Q: How does a binder hold a surface where charged side chains lie among small polar and hydrophobic ones? Covering a charge costs it its water, so the binder has to offer something in return. That is the problem on this TNase-like domain-containing protein from Parahaliea, and the binder is a nanobody.

Target: MNRQRMLLAGALGLLAACASSPDVSVPEPPKVLQVGVSRVVEGDTLQVVDSEGRPHTVRLRGVDAPEPDQPFGEGARRCLEELVGGRSVRLSADMRPREHLLVSEVYLDTAPVSKLLIQRGCAWWDQQTAPYDMELGRIEQGARNARRGLWVDRNPVPPREWRAGSGRP

Starting nanobody: EVQLLESGGGLVQPGGSLRLSCAASGRTGRIYLMAWFRQAPGKERELVSEISRGGSTNYADSVKGRFTISRDNSKNTLYLQMNSLKPEDTAVYYCNALRRSSSGDNEYWGQGTLVTVSS

Predicted structure:
Amino acid sequence: MNRQRMLLAGALGLLAACASSPDVSVPEPPKVLQVGVSRVVEGDTLQVVDSEGRPHTVRLRGVDAPEPDQPFGEGARRCLEELVGGRSVRLSADMRPREHLLVSEVYLDTAPVSKLLIQRGCAWWDQQTAPYDMELGRIEQGARNARRGLWVDRNPVPPREWRAGSGRP
Amino acid sequence: EVQLLESGGGLVQPGGSLRLSCAASGRTGRIYLMAWFRQAPGKERELVSEISRGGSTNYADSVKGRFTISRDNSKNTLYLQMNSLKPEDTAVYYCNALRRSSSGDNEYWGQGTLVTVSS
């Protein structure tokens, strides 16, 4: 995988033109870790191994999945498993590669896994880690309207409230 | 805050067994993952085993079949049963816990317990 990951040479004067003013106009691709998914721990939590063999636990930024003891908790875990289990993914550049716990965007190819999860009704938009991502909010509303996944429950308890003890038996 | 206290380390002959314990105290609700790591002299810390709140486990290849991780939720205690110990298992073993609260995710480490496997 040694290649032009760091495709600097984007010398494309042409359309690559696109490549000519990179940092400012395109937020992707950031500097990233390419990692292998070794386990899906919960619907928003992965165990991964980086190219140096170091394990990390990754909390997906922008989403909050039902807790394991919450309705749809195992459904959420399987949903993430179906998307990324056993595959390689990319983590965004705002991570600290030597830390075991990382809160990061996760990409399957170019697709943010957070969007895929919310679209499938497998997780809520987490406004604490992505407060201004209105696209996640819009995607969530679509999943609600279609009653996908966790949204078959008309009054699901948000995981944040579940963790705080609100709405739990 | 969460405090983690390991115990059960010691000196054991090759082929022997030990059982490590890690008692968690403090704000232990919402711990969603617990793990054992180990660090041998001069080496980087490595994952030995982990267990999720739902009971799913993972093991490093070097310990599969010999080590068993478990937790007792009523006692907030993590265990590592180590069988068929080898000199290469000599290390300081650390308990690790990941907790999610309303304010975010936190990682906690114990002080470690030494395991020495020697003739």
């Amino acid at each position: 995988m040694n290649r032009q990951r760091m495709l600097l040479a984007g010398a494309l004067g042409l359309l690559a033109a696109c490549a000519s003013s990179p940092d400012v106009s395109v937020p992707e691709p950031p500097k990233v870790l390419q990692v292998g998914v070794s386990r899906v721990v919960e619907g928003d939590t992965l165990q991964v191994v980086d190219s140096e063999g170091r394990p990390h636990t990754v909390r997906l930024r922008g989403v909050d999945a039902p807790e394991p003891d919450q309705p749809f908790g195992e459904g959420a875990r399987r949903c993430l498993e179906e998307l990324v289990g056993g595959r390689s993914v990319r983590l965004s550049a705002d991570m600290r590669p030597r830390e075991h716990l990382l809160v990061s965007e996760v990409y399957l190819d170019t697709a943010p896994v957070s969007k895929l999860l919310i679209q499938r009704g497998c997780a809520w938009w987490d406004q604490q880690t992505a407060p201004y991502d209105m696209e996640l909010g819009r995607i969530e509303q679509g999943a609600r309207n279609a009653r996908r996944g966790l949204w078959v429950d008309r009054n699901p308890v948000p995981p944040r409230e579940w963790r705080a003890g609100s709405g739990r038996p | 805050e969460v405090q983690l206290l390991e115990s059960g380390g010691g000196l054991v002959q090759p082929g022997g067994s030990l059982r490590l314990s890690c008692a968690a105290s403090g704000r232990t609700g919402r711990i969603y993952l617990m793990a054992w790591f180990r660090q041998a002299p001069g080496k980087e810390r490595e994952l030995v085993s982990e267990i999720s709140r739902g009971g799913s486990t993972n093991y490093a290849d070097s310990v599969k079949g010999r080590f068993t991780i478990s937790r007792d939720n009523s006692k907030n205690t993590l265990y590592l049963q180590m069988n068929s110990l080898k000199p290469e298992d000599t290390a300081v073993y650390y308990c690790n816990a990941l907790r999610r609260s309303s304010s975010g995710d936190n990682e906690y480490w114990g002080q470690g317990t030494l395991v020495t496997v020697s003739s």

A: It has to match shape and charge together. All structures here are model-generated, and the effects on binding are predicted from them, not measured. Numbering runs sequentially along each chain and follows no antibody scheme.

Q: The first step puts phenylalanine in place of Leu98, a residue of the binder's CDR3 loop that rests against target Thr57, His100 and Leu101. What happens?

A: The replacement is predicted to impair binding, so the starting design remains the parent, the design on which the next step builds. No reliable binding arrangement emerges, but a rigid ring may fit poorly where branched leucine sits.

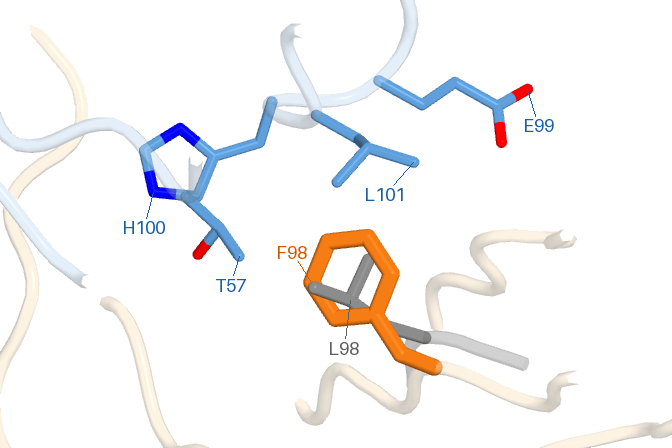
Phenylalanine in place of binder Leu98 near target Thr57, His100 and Leu101, with the old side chain gray, the new one orange and target residues blue. Dashes in these pictures mark polar contacts in a single prediction; a bond that most other predictions lack is treated as absent in the text.

Q: In CDR1, Tyr32 lies against target Arg59. What about aspartate in its place?

A: Aspartate is predicted to impair binding and is dropped. Its contacts are uncertain; apparently a nearby arginine is not enough to make a short acid useful.

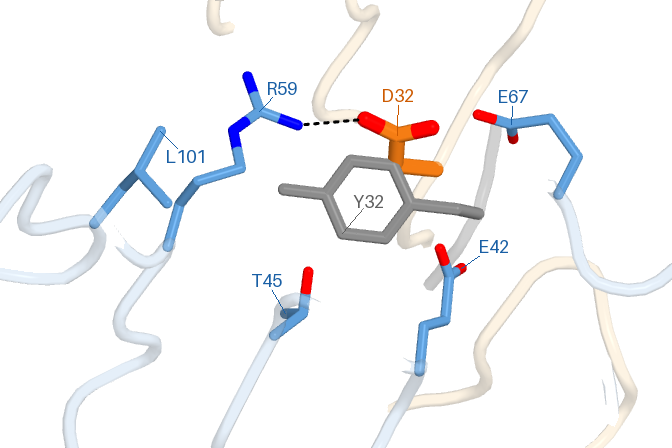
Aspartate in place of binder Tyr32, with target Glu42, Thr45 and Arg59.

Q: And valine in place of Asp105, the CDR3 residue that touches target Arg59 and forms a salt bridge with it?

A: That is expected to impair binding, and the parent stays. The variant cannot be placed with confidence, but valine has no charge, so losing the salt bridge is a likely cost.

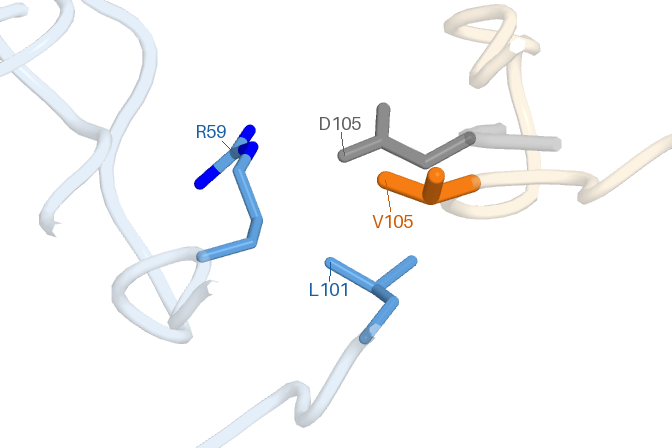
Valine in place of binder Asp105, with target Arg59 and Leu101.

Q: This step pairs arginine in place of binder Thr57 with glutamine in place of Leu98. The threonine, in CDR2, makes a backbone hydrogen bond to target Arg39, while the leucine meets target Thr57, His100 and Leu101. How does the pair fare?

A: Together they are predicted to impair binding, and neither is kept. With no dependable structure, the cause is open: arginine might repel target Arg39, or glutamine might be too polar for leucine's site.

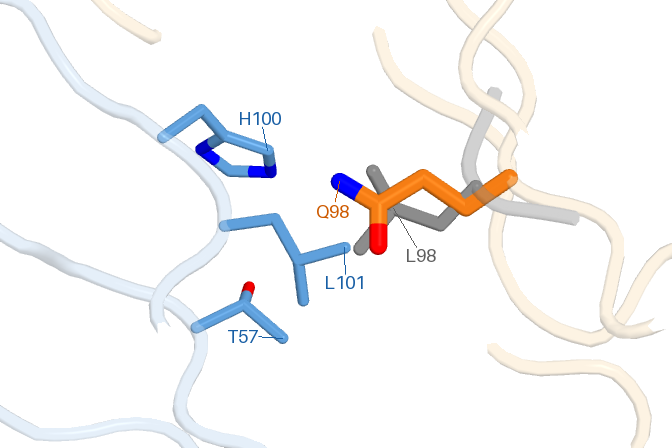
Glutamine in place of binder Leu98, with target Thr57, His100 and Leu101.

Q: Glu107 in CDR3 only grazes target His100 and Leu101. What does lysine do in its place?

A: Reversing the charge is predicted to impair binding, so glutamate stays. Lysine's position is unresolved, and such light original contacts do not explain the result.

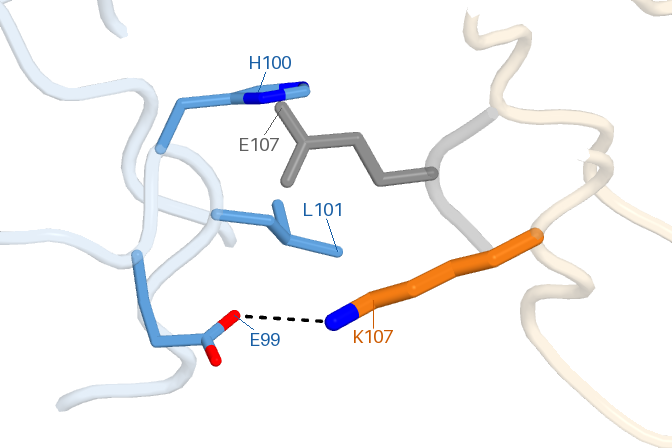
Lysine in place of binder Glu107, with target Glu99, His100 and Leu101.

Q: What about tryptophan in place of binder Leu98, at its contact with target Thr57, His100 and Leu101?

A: The prediction is impaired binding, and leucine is retained. There is no trustworthy geometry to inspect, though the result with phenylalanine also suggests limited room for a ring.

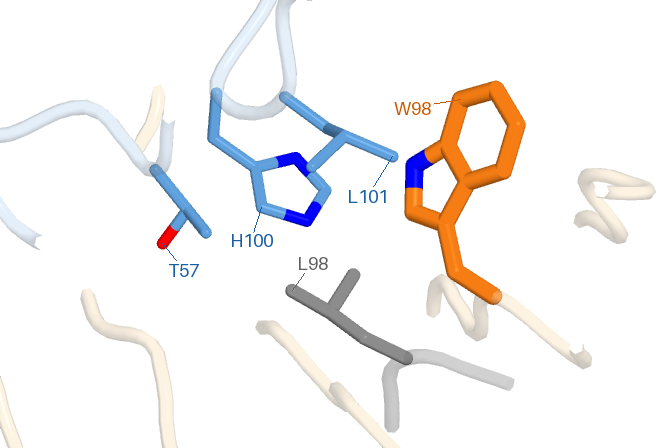
Tryptophan in place of binder Leu98, with target Thr57, His100 and Leu101.

Q: Ser56 in CDR2 brushes target Arg39. What follows from arginine in its place?

A: It is predicted to impair binding and is set aside. The new contacts are unclear, but bringing a long, positive side chain toward another arginine could cause repulsion or crowding.

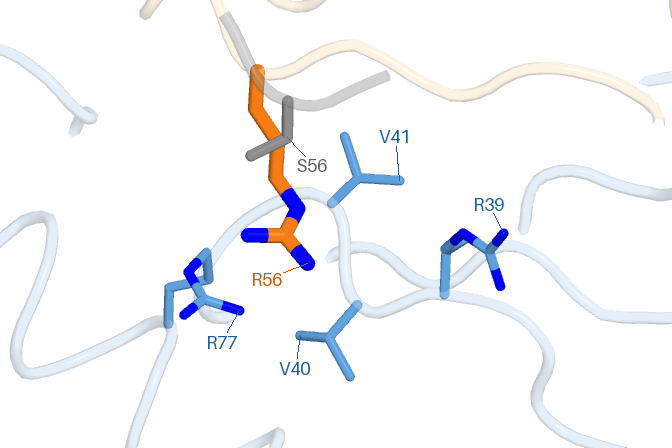
Arginine in place of binder Ser56, with target Arg39, Val41 and Arg77.

Q: How does histidine do in place of binder Tyr32, the ring lying on target Arg59?

A: Histidine is expected to impair binding, leaving the parent unchanged. The model settles on no clear complex. Simply having an aromatic ring here seems insufficient.

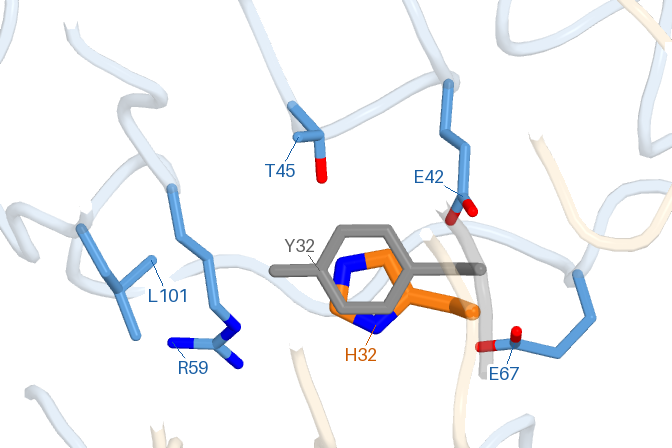
Histidine in place of binder Tyr32, with target Glu42, Thr45 and Arg59.

Q: Asn106 in CDR3 has no lasting contact with the target. What about proline in its place?

A: Proline is predicted to impair binding and is not kept. The bound arrangement is uncertain, but proline restricts the backbone and lacks an amide hydrogen, so it may disturb the loop's shape.

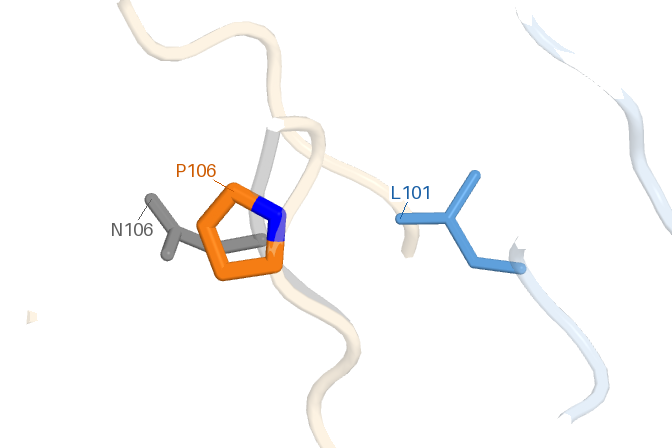
Proline in place of binder Asn106, overlaid on the parent's pose near target Leu101.

Q: Next come tryptophan in place of Tyr32 and glutamine in place of Asp105. Both original binder residues touch target Arg59, the aspartate with a salt bridge. What is the result?

A: The combination is predicted to impair binding, so both are discarded. No firm contacts can be assigned. Added bulk or lost charge could be responsible, and this step cannot separate them.

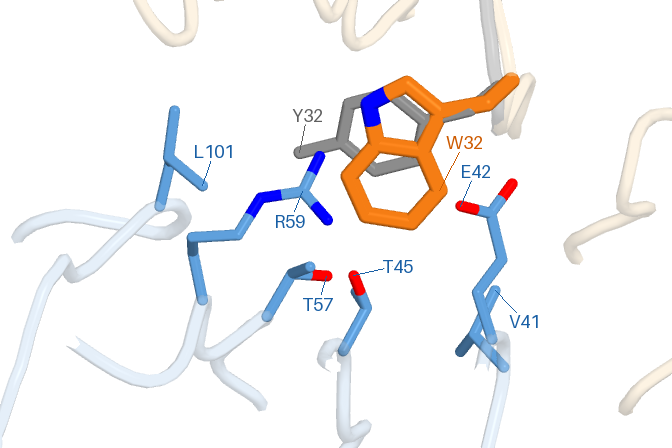
Tryptophan in place of binder Tyr32, overlaid on the parent's pose near target Glu42, Thr45 and Arg59.

Q: Leu33 in CDR1 sits against target Thr57. What happens with tyrosine in its place?

A: Binding is predicted to be impaired, and the parent stands. The variant has no convincing placement; one possibility is that tyrosine's hydroxyl would be buried without a partner.

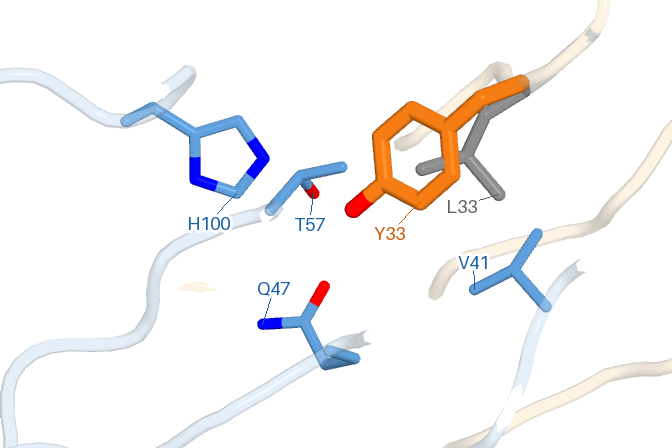
Tyrosine in place of binder Leu33, overlaid on the parent's pose near target Val41, Gln47, Thr57 and His100.

Q: And valine in place of binder Asn106, which has no steady partner on the target?

A: This is predicted to improve binding greatly, and the variant becomes the parent. Valine makes no steady target contact either, but the nanobody shifts. Binder Leu33 now meets target His100, binder Glu50 hydrogen-bonds to target Thr57, and binder Ser56 settles against target Arg39.

In exchange, binder Arg53 loses its salt bridge to target Glu67, binder Thr57 its backbone bond to target Arg39, and binder Leu98 its contact with target Thr57. Valine favors extended backbones, so it may shape CDR3 in a way that asparagine and proline do not.

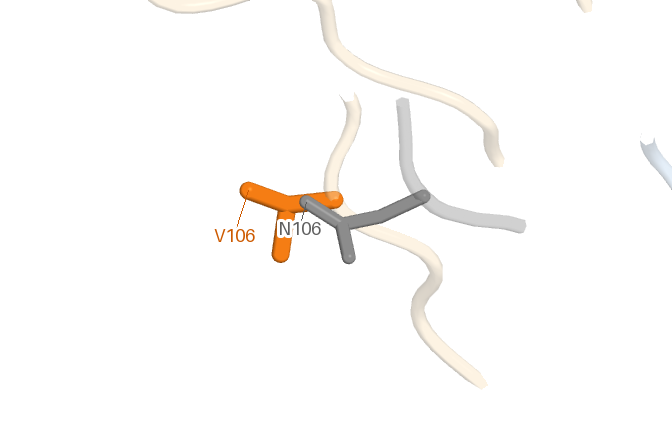
Valine in place of binder Asn106, with no target residue near enough to be drawn.

Q: Now take phenylalanine in place of Leu33 with glutamate in place of Asp105. In this parent, the leucine touches target Thr57 and His100, while the aspartate pairs with target Arg59 and leans on Leu101. How do they do?

A: The pair is predicted to improve binding, and both are carried forward. Phe33 spreads across target Val41, Thr45, Gln47, Thr57 and His100. Glu105 lies against target Arg59 and Leu101, forming salt bridges with Arg59 and Arg98. Elsewhere, binder Phe37 reaches target Glu99, binder Glu50 presses on target Thr57, and binder Arg53 regains target Glu67, though binder Tyr32 loses a hydrogen bond to target Arg59.

The ring probably fills space without tyrosine's hydroxyl, while the longer acid extends its reach. Neither can be credited alone, and tyrosine's result comes from a different parent.

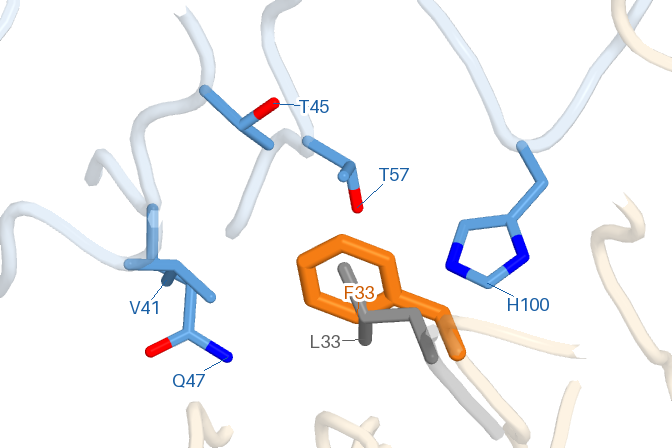
Phenylalanine in place of binder Leu33, with target Val41, Thr45, Gln47, Thr57 and His100.

Q: Binder Leu98 now rests on target His100 and Leu101. What about serine in its place?

A: Serine is predicted to impair binding severely, so leucine stays. No reliable complex emerges. With small, polar and aromatic replacements all faring worse, the site seems to suit a medium-sized aliphatic side chain.

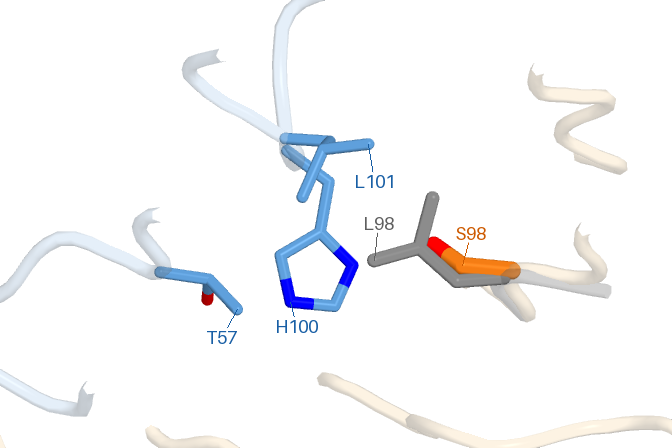
Serine in place of binder Leu98, overlaid on the parent's pose near target Thr57, His100 and Leu101.

Q: Binder Tyr32 now only skims target Glu42, Thr45, Arg59 and Leu101. What does isoleucine do in its place?

A: It is predicted to improve binding and joins the parent. Isoleucine merely grazes target Glu42, so contacts do not explain the gain. A compact hydrophobic residue may suit the loop better than an acid or a ring, although the other replacements here belong to the starting design.

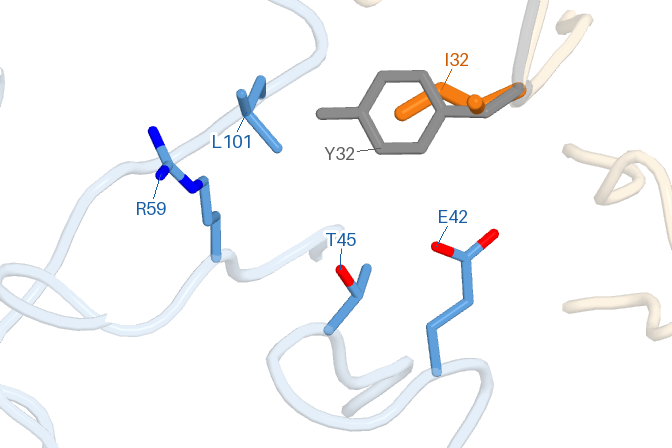
Isoleucine in place of binder Tyr32, with target Glu42, Thr45, Arg59 and Leu101.

Q: What about leucine in place of both Ala35 in CDR1 and Asn58 in CDR2? The alanine scarcely reaches target His100; the asparagine lies on target Gln47 and hydrogen-bonds to the backbone of Val48.

A: These replacements are predicted to impair binding greatly, and neither is adopted. Their contacts cannot be established. Leucine's side chain cannot supply asparagine's hydrogen bond and may crowd alanine's space, so either could contribute.

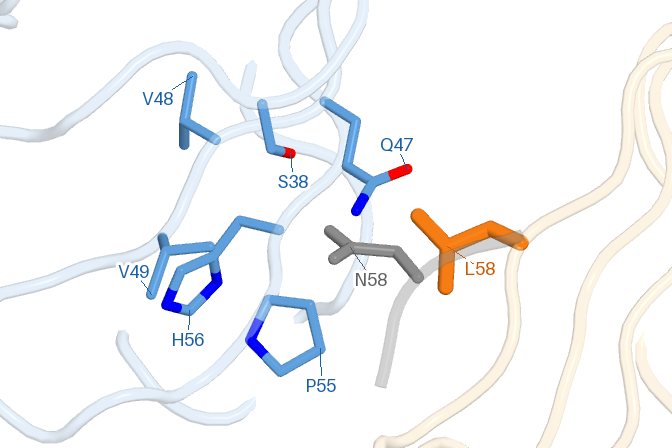
Leucine in place of binder Asn58, with target Gln47, Val48 and Pro55.

Q: Which design comes out best overall?

A: The one carrying Ile32, Phe33, Glu105 and Val106. It is predicted to bind far better than the start, and its interface is modelled with confidence.

Its sequence: EVQLLESGGGLVQPGGSLRLSCAASGRTGRIIFMAWFRQAPGKERELVSEISRGGSTNYADSVKGRFTISRDNSKNTLYLQMNSLKPEDTAVYYCNALRRSSSGEVEYWGQGTLVTVSS

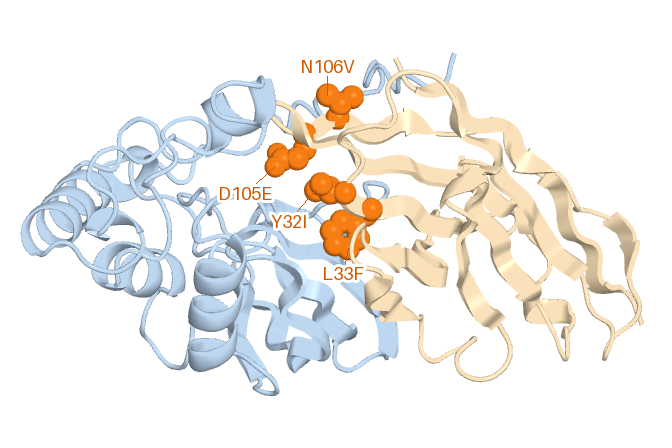
The whole final complex, with the target pale blue, the binder pale orange and side chains that differ from the start as orange spheres.

Q: What does this target want from a binder?

A: The predictions favor closely fitted hydrophobic contacts: binder Phe33 over the target patch around Val41, Thr57 and His100, and binder Leu98 against target Leu101. Around these they favor complementary charges, with an acid at binder position 105 for target Arg59, binder Arg53 for target Glu42 and Glu67, and binder Arg100 for target Asp44. Binder Glu50, Asn58 and Glu107 add hydrogen bonds. The roles of binder Glu50, Arg53 and Arg100 rest on modelled contacts alone.

The predictions also favor branched hydrophobic residues at binder positions 32 and 106, despite little or no direct contact. On the binder, they argue against rings or polar residues at 98, neutral residues at 105, positive charge at 56 or 107, aspartate or histidine at 32, tyrosine at 33 and proline at 106.